Biochemist: The target is a ketosteroid isomerase-like protein from Sphingobium boeckii: MPRLGFSCDQSILWRHSMRDAKAQEISDGILQMYRSRDAGFLAKMAADDFVFWDNVSVVEKTVDTIMTEFNQHVGQFESLDATPVRFEPLSDGFLLQYVVQGFVERDESAKDQHVCLIVRLKEGRIARIDEYCDSGG

The starting nanobody, numbered sequentially like the target, is: QVQLQESGGGLVQAGGSLRLSCAASGSTSSINAMGWYRQAPGKQRELVAVIQRGITNYADSVKGRFTISRDNAKNTVYLQMDSLRPEDTAVYYCNAVVYVGIRVDYWGQGTQVTVSS

In silico complex, binder last:
């Protein structure tokens, strides 16, 4: 974006900064879901028409479904963390790359998972999450 | 939570057949894929076969000899093993995969398959 000295340019830059700050806040909340092992953040931030989709299941899910399923299954990990790799604001949301580190004492097959989300926002709420994750073999 | 119970392992002569079964219970509506892995002594666990939404994939070493299938009504996956070879000897583990913003794997306790020459 070009930087000009006009008040219109200042208004555009301010709006981009506020959108980026909101997007960063939401991305931090998504990462925190892993650390807390609670997806309640999604229900808090979901738009009315929220959709979750991932490249492995290829099934679109409501916020209630993905929150319930996440909460039901993440208890298997003794510890769970998410480390951001890359955050890129987009015009209607953001891209977030991160690594999920899960530990299961008795399961040597548990491994770090690399995830890329394309998140669409609508009026400061999450309208859609497209998750691309390592499908593993 | 998902629990997996394998059955059908045993001792068989080379060239023979076995059918493994794995019944899933618990939160089974969340299961994305089911499959079979095996682990021979001193080796890493390796994929044998996986089925996801009716699409099957096999390790090269078992193609044409093993067949994976799933009975969705019973939440049970099967592995039909034909033309067995001594190198198929291993503990066979049932696996169920759930994707919920993270991959979660569930494993059975394993069933021994021993193929004598």
């Amino acid at each position: 974006m070009p930087r000009l000295g006009f008040s219109c340019d200042q208004s555009i830059l301010w709006r981009h900064s506020m959108r980026d700050a909101k997007a960063q806040e939401i991305s931090d909340g998504i990462l925190q879901m892993y650390r807390s092992r609670d997806a309640g953040f999604l229900a808090k931030m979901a738009a009315d028409d929220f959709v979750f989709w991932d490249n492995v299941s290829v099934v679109e899910k409501t916020v209630d479904t993905i929150m319930t399923e996440f909460n039901q299954h993440v208890g298997q990990f003794e510890s769970l963390d998410a480390t951001p790799v890359r955050f890129e604001p987009l015009s209607d949301g953001f891209l977030l790359q991160y690594v999920v580190q899960g530990f299961v004492e008795r399961d040597e097959s548990a491994k770090d998972q690399h995830v890329c989300l394309i998140v669409r926002l609508k009026e400061g709420r999450i309208a859609r999450i497209d998750e691309y994750c390592d499908s593993g073999g | 939570q998902v629990q997996l119970q394998e059955s059908g392992g045993g001792l068989v002569q080379a060239g023979g057949s076995l059918r493994l079964s794995c019944a899933a219970s618990g939160s089974t509506s969340s299961i994305n894929a089911m499959g079979w892995y095996r682990q021979a002594p001193g080796k890493q666990r390796e994929l044998v076969a996986v089925i996801q939404r009716g699409i099957t994939n096999y390790a090269d070493s078992v193609k044409g000899r093993f067949t994976i299938s799933r009975d969705n009504a019973k939440n049970t996956v099967y592995l039909q093993m034909d033309s067995l070879r001594p190198e198929d000897t291993a503990v066979y583990y049932c696996n169920a995969v759930v994707y919920v913003g993270i991959r979660v794997d569930y494993w059975g306790q394993g069933t021994q398959v021993t193929v004598s020459s």

Structural biologist: All structures and binding changes here are computed predictions, not experimental observations.

Biochemist: What does S27F + Y99N do? Nanobody S27 in CDR1 grazes target Q72 and H73, while Y99 in CDR3 rests against target V56.

Structural biologist: Predicted affinity is much lower, and no reliable pose emerges. Losing the ring at 99 or adding bulk at 27 could be responsible.

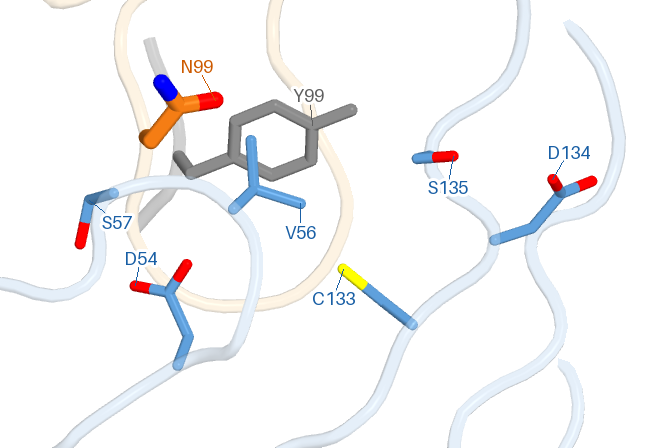
Y99N overlaid on the earlier pose near target V56 and C133, with the old side chain gray, the new one orange and target residues blue. These views use one predicted model apiece and draw its polar contacts as dashes; some don't hold up in repeat predictions, and the text doesn't count them.

Biochemist: And R53K + R103S? R53 in CDR2 hydrogen-bonds to the target's V56 backbone. R103 in CDR3 bonds to the target's S135 backbone and, through its own backbone, to Q113.

Structural biologist: The pair is predicted to weaken binding sharply, leaving the placement uncertain. Both replacements are shorter than arginine and may not reach its partners.

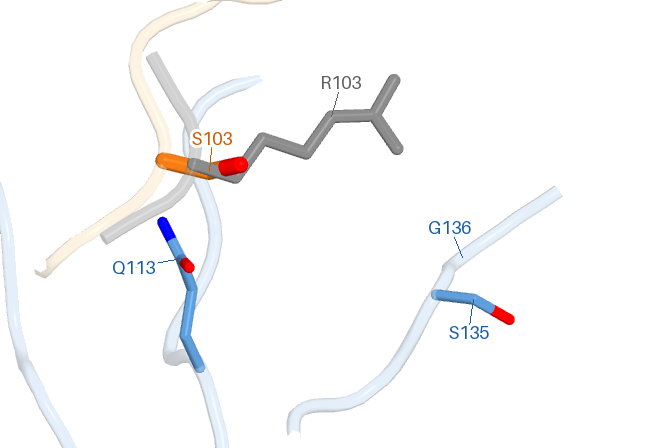
R103S overlaid on the earlier pose, with target Q113, S135 and G136.

Biochemist: What about R103E + Y106H? Y106 in CDR3 lies against target H73 and Q76, hydrogen-bonding to H73.

Structural biologist: It is far inferior by the score, with no trustworthy pose. The charge reversal and the smaller ring are both suspects.

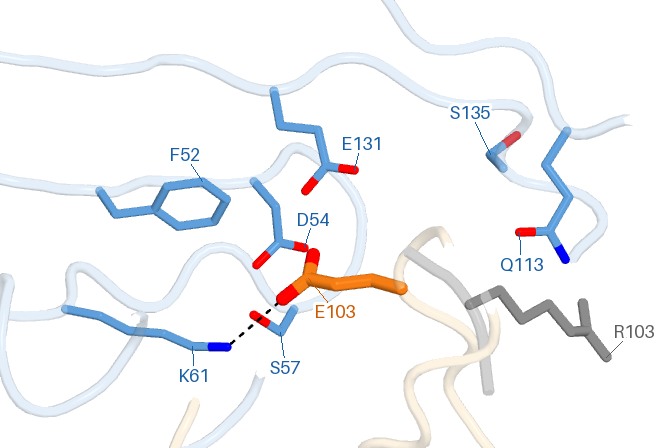
R103E, with target residues including Q113, E131 and S135.

Biochemist: Y99K + V100Y changes two CDR3 neighbors. Y99 touches target V56, and the nanobody's V100 sits against target E69, F70 and H73.

Structural biologist: Predicted affinity falls steeply, and the model cannot settle on a pose. Tyrosine may crowd that target helix, or lysine may suit the nonpolar V56 poorly.

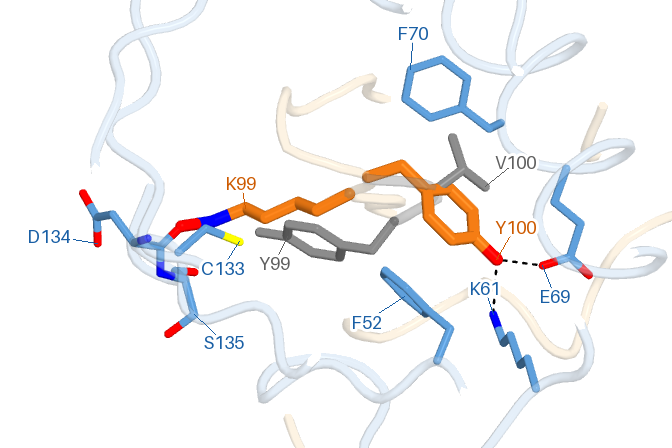
Y99K + V100Y, with target residues including E69, F70 and C133.

Biochemist: How does V100H + Y106L fare? Both original side chains touch target H73.

Structural biologist: It is predicted to weaken binding greatly, again without a dependable pose. Disturbing two contacts with H73 may be too much, though their effects cannot be separated. The starting nanobody remains the best design so far.

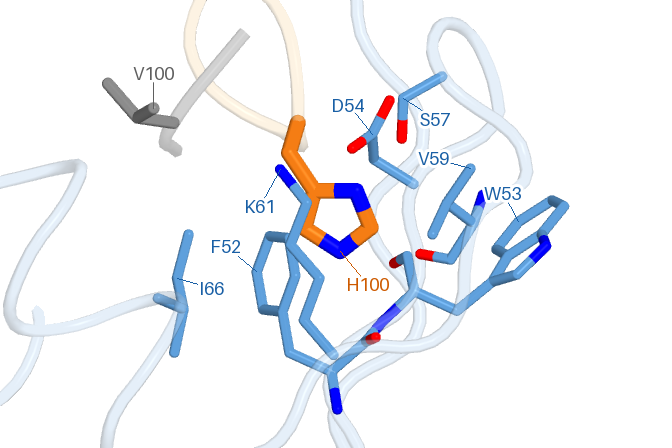
V100H overlaid on the earlier pose, with target residues including F52, K61 and I66.

Biochemist: Take G101M + D105Q, both in CDR3. G101 makes a backbone hydrogen bond to target Y34, and D105 only brushes target Q76 and D107.

Structural biologist: Predicted affinity is higher, and both substitutions carry forward. M101 keeps the backbone bond and nestles among target M33, F52, I66 and F70, while Q105 stays peripheral. Methionine plausibly fills a hydrophobic pocket that glycine leaves empty, although removing a negative charge near target D107 could also help.

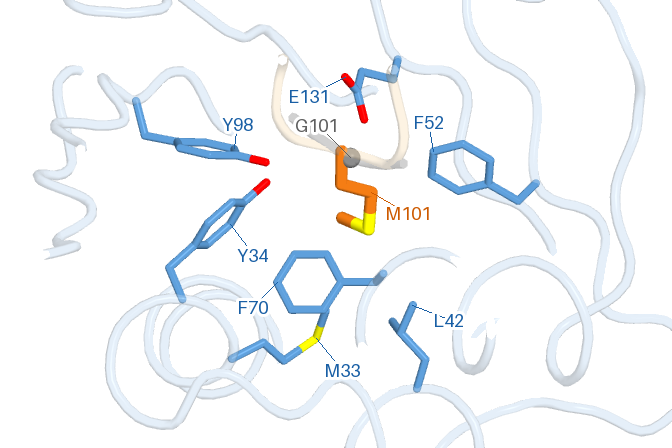
G101M, with target residues including M33, Y34, F52 and F70.

Biochemist: On that background, what about S27N + I102Y? S27 skims target Q72 and H73. I102 in CDR3 contacts the target's Y34, F70, F77, L80 and V100.

Structural biologist: This variant is superior by the score and becomes the best design so far. N27 lies against target Q72 and makes a backbone hydrogen bond to H73. Y102 packs with target Y34, F70, H73, V74 and F77, and hydrogen-bonds to the backbones of F70 and V74. Tyrosine seems to suit an aromatic pocket with a polar edge, but either substitution may contribute.

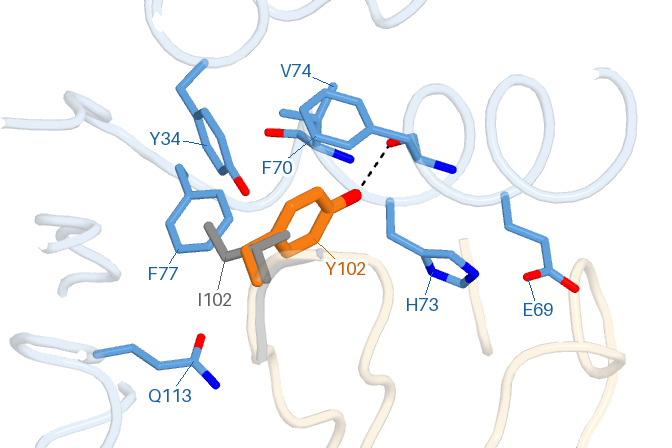
I102Y, with target residues including Y34, F70, V74 and F77.

Biochemist: Then S29T + Y102W? S29 in CDR1 has only a glancing contact with target E69, and Y102 sits in the pocket just described.

Structural biologist: Predicted affinity is lower. T29 makes no lasting contact. W102 reaches the target's L80 and V100 and forms a backbone bond to E131, but loses tyrosine's bonds to F70 and V74. Nanobody N32 and R53 also lose packing on target V56 and V58, so the larger ring may shift the fit.

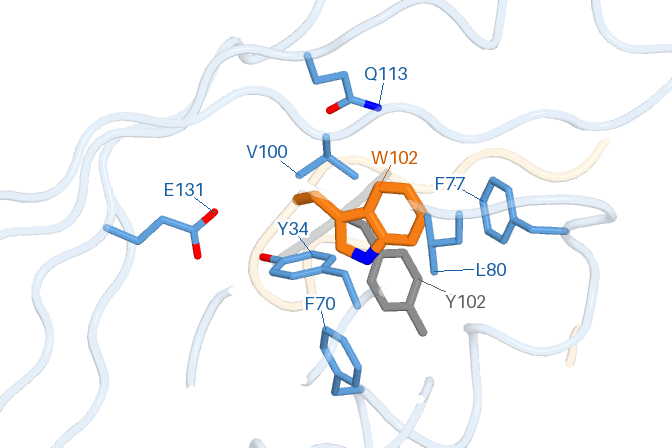
Y102W, with target residues including Y34, F77, L80 and E131.

Biochemist: What does Y106D do alone? The tyrosine covers target H73 and Q76 and hydrogen-bonds to H73.

Structural biologist: It is predicted to weaken binding severely. D106 scarcely reaches target Q76, and the bonds from nanobody Q1 to target Q72 and from nanobody S30 to H73 disappear too. A short, charged side chain apparently cannot replace the ring against this helix.

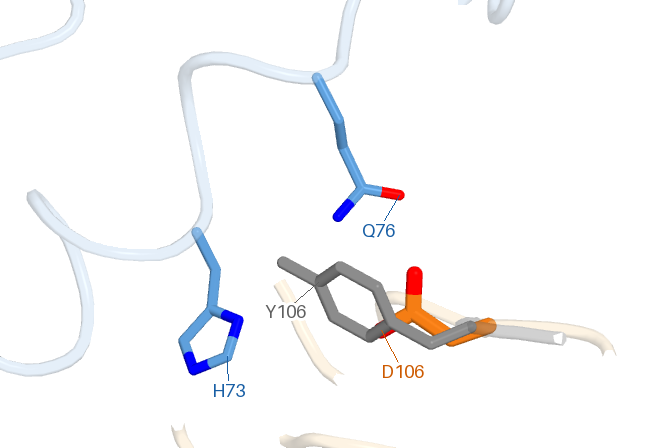
Y106D, with target H73 and Q76.

Biochemist: And N27D + Y106F? N27 contacts target Q72 and H73, while Y106 has its packing and its bond to H73.

Structural biologist: That is inferior by the score. D27 keeps asparagine's contacts, and F106 still packs on target H73 and Q76, but the hydrogen bond from 106 is gone, as is nanobody Q1's bond to target Q72. The missing hydroxyl may matter, as may the new charge at 27.

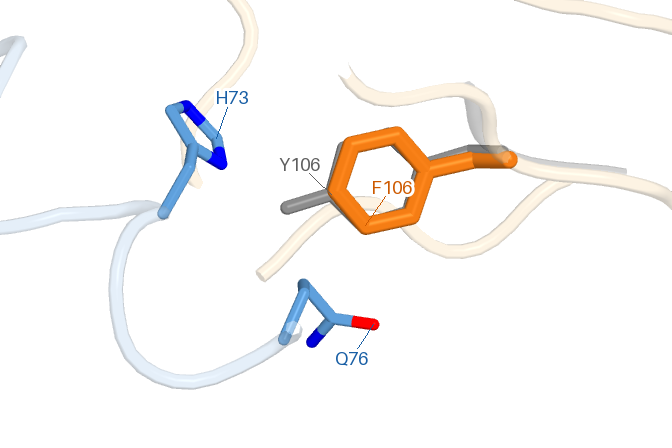
Y106F, with target H73 and Q76.

Biochemist: What happens with Y99F? In this design, Y99 leans on target V56.

Structural biologist: Predicted affinity is essentially unchanged, so tyrosine stays. F99 packs against target V56 and C133, suggesting that the ring is enough in this background.

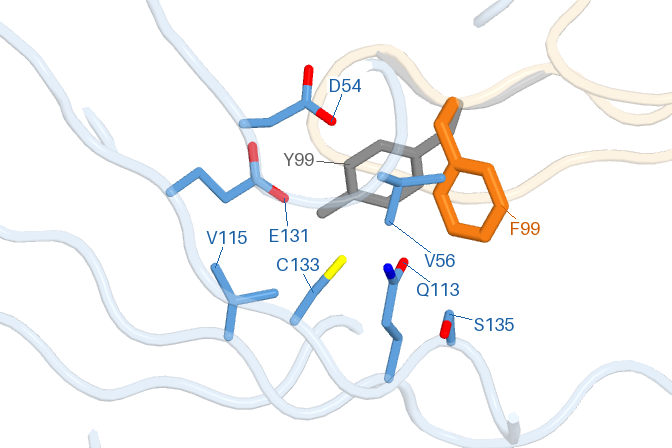
Y99F, with target residues including V56, E131 and C133.

Biochemist: Consider S30A in CDR1. The serine touches target E69 and hydrogen-bonds to H73.

Structural biologist: It is predicted to strengthen binding and joins the best design so far. A30 keeps the contact with target E69 and gives up the H73 bond, while neighboring nanobody S29 gains a hydrogen bond to E69. Perhaps the loop settles more favorably; the contacts alone do not settle why.

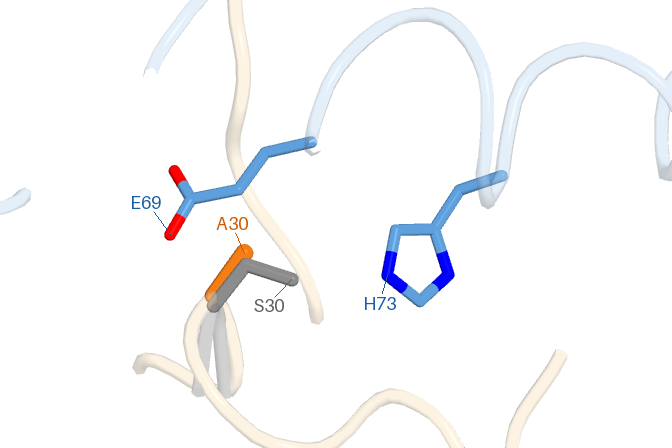
S30A, with target E69 and H73.

Biochemist: What about R103Y? Here R103 holds target Q113 through a backbone hydrogen bond.

Structural biologist: The two are about level by the score, and arginine is retained. Y103 trades that bond for packing on target V56 and Q113, and nanobody Y99 picks up a bond to Q113. Positive charge therefore seems dispensable at 103.

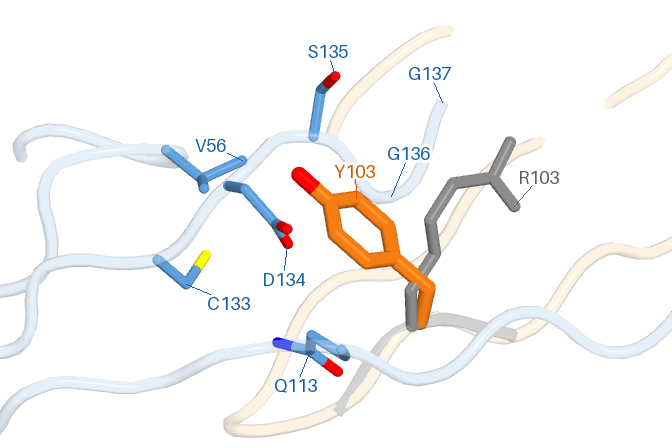
R103Y, with target residues including V56, Q113 and S135.

Biochemist: And Y102A? The tyrosine packs among target Y34, F70, H73, V74 and F77 and bonds to the helix backbone.

Structural biologist: Predicted affinity drops. A102 makes only faint contact with the pocket walls, and nanobody S29 loses its bond to target E69. Alanine probably leaves a cavity, and it has no hydroxyl to offer the backbone.

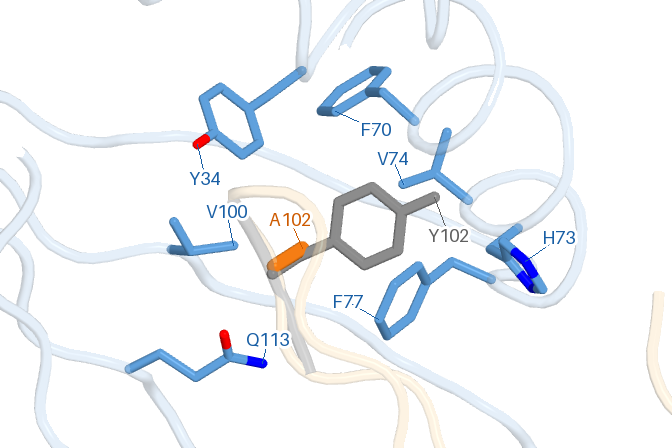
Y102A, with target residues including Y34, F70, V74 and F77.

Biochemist: How about V100M? The nanobody's valine now sits against target I66, E69 and F70.

Structural biologist: Methionine is predicted to weaken binding, even though it keeps those contacts and adds target H73. The contacts do not explain this, but a compact, branched side chain may fit better than a long, flexible one.

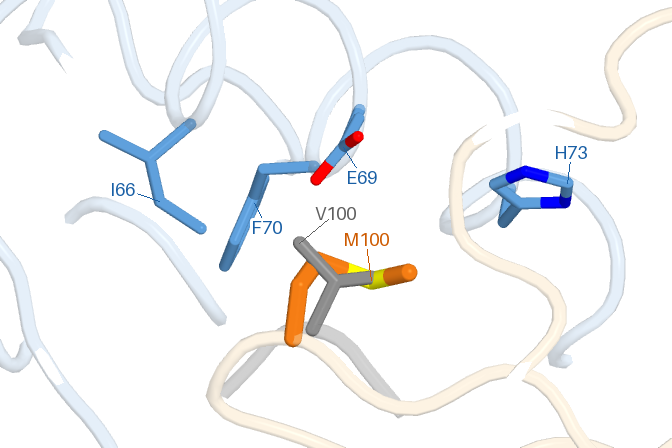
V100M, with target I66, E69, F70 and H73.

Biochemist: What of S29A + Y102W? S29 now hydrogen-bonds to target E69, and Y102 still bonds to the backbones of target F70 and V74.

Structural biologist: The variant is inferior by the score. A29 loses E69, and W102 again exchanges tyrosine's bonds for packing on the target's L80 and V100 and a backbone bond to E131. The repetition casts suspicion on tryptophan, although both variants containing it also change position 29.

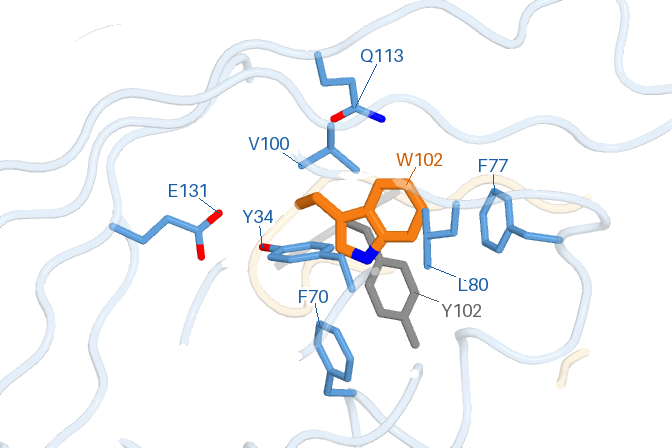
Y102W, with target residues including Y34, L80, V100 and E131.

Biochemist: And Y99F + R103N? Y99 now packs on target D54, V56, E131 and C133 and hydrogen-bonds to E131. R103 keeps its backbone bond to target Q113.

Structural biologist: Predicted affinity is far lower, with no credible pose. Since Y99F alone was neutral, asparagine may be too small at 103. However, that earlier background lacked Y99's bond to E131, so losing the hydroxyl could matter now.

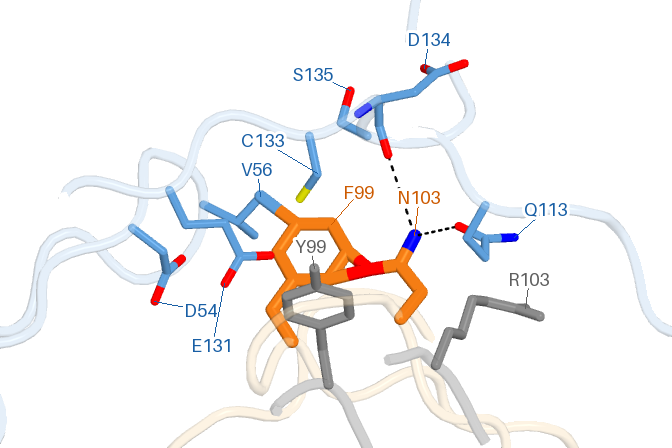
Y99F + R103N, with target residues including V56, Q113, E131 and C133.

Biochemist: Which design is best overall?

Structural biologist: The one carrying S27N + S30A + G101M + I102Y + D105Q. Its predicted affinity is much higher than the starting nanobody's, and its modelled interface is confident: QVQLQESGGGLVQAGGSLRLSCAASGNTSAINAMGWYRQAPGKQRELVAVIQRGITNYADSVKGRFTISRDNAKNTVYLQMDSLRPEDTAVYYCNAVVYVMYRVQYWGQGTQVTVSS

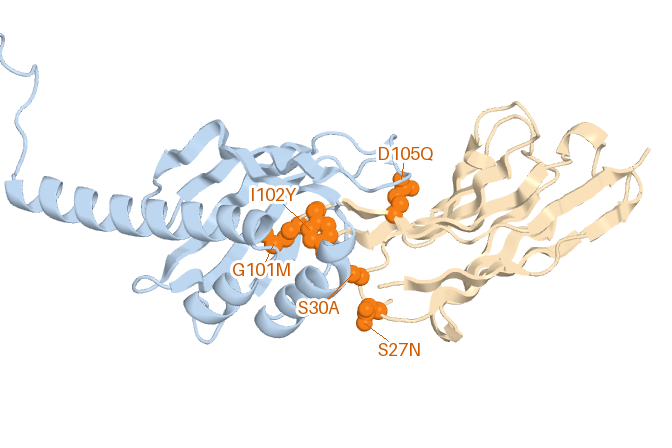
The whole final complex, with the target pale blue, the nanobody pale orange and side chains that differ from the start as orange spheres.

Biochemist: So what does this target want from a binder?

Structural biologist: The predictions favor an interface carried by CDR3. That means a compact valine at 100 against target I66 and F70, a flexible hydrophobic methionine at 101 reaching M33 and F52, and tyrosine at 102 filling the aromatic pocket while bonding to the helix backbone. They also favor tyrosine at 106 against target H73 and Q76, an aromatic ring at 99 beside V56, and a large residue, arginine or tyrosine, at 103. In CDR1, N27, S29 and A30 line target E69, Q72 and H73, with alanine preferred over serine at 30.

The clearest things to avoid are aspartate at 106, alanine at 102 and methionine at 100. Tryptophan at 102, rings at 100, non-aromatic residues at 99 and shorter polar residues at 103 also look unfavorable, though that evidence comes only from paired substitutions.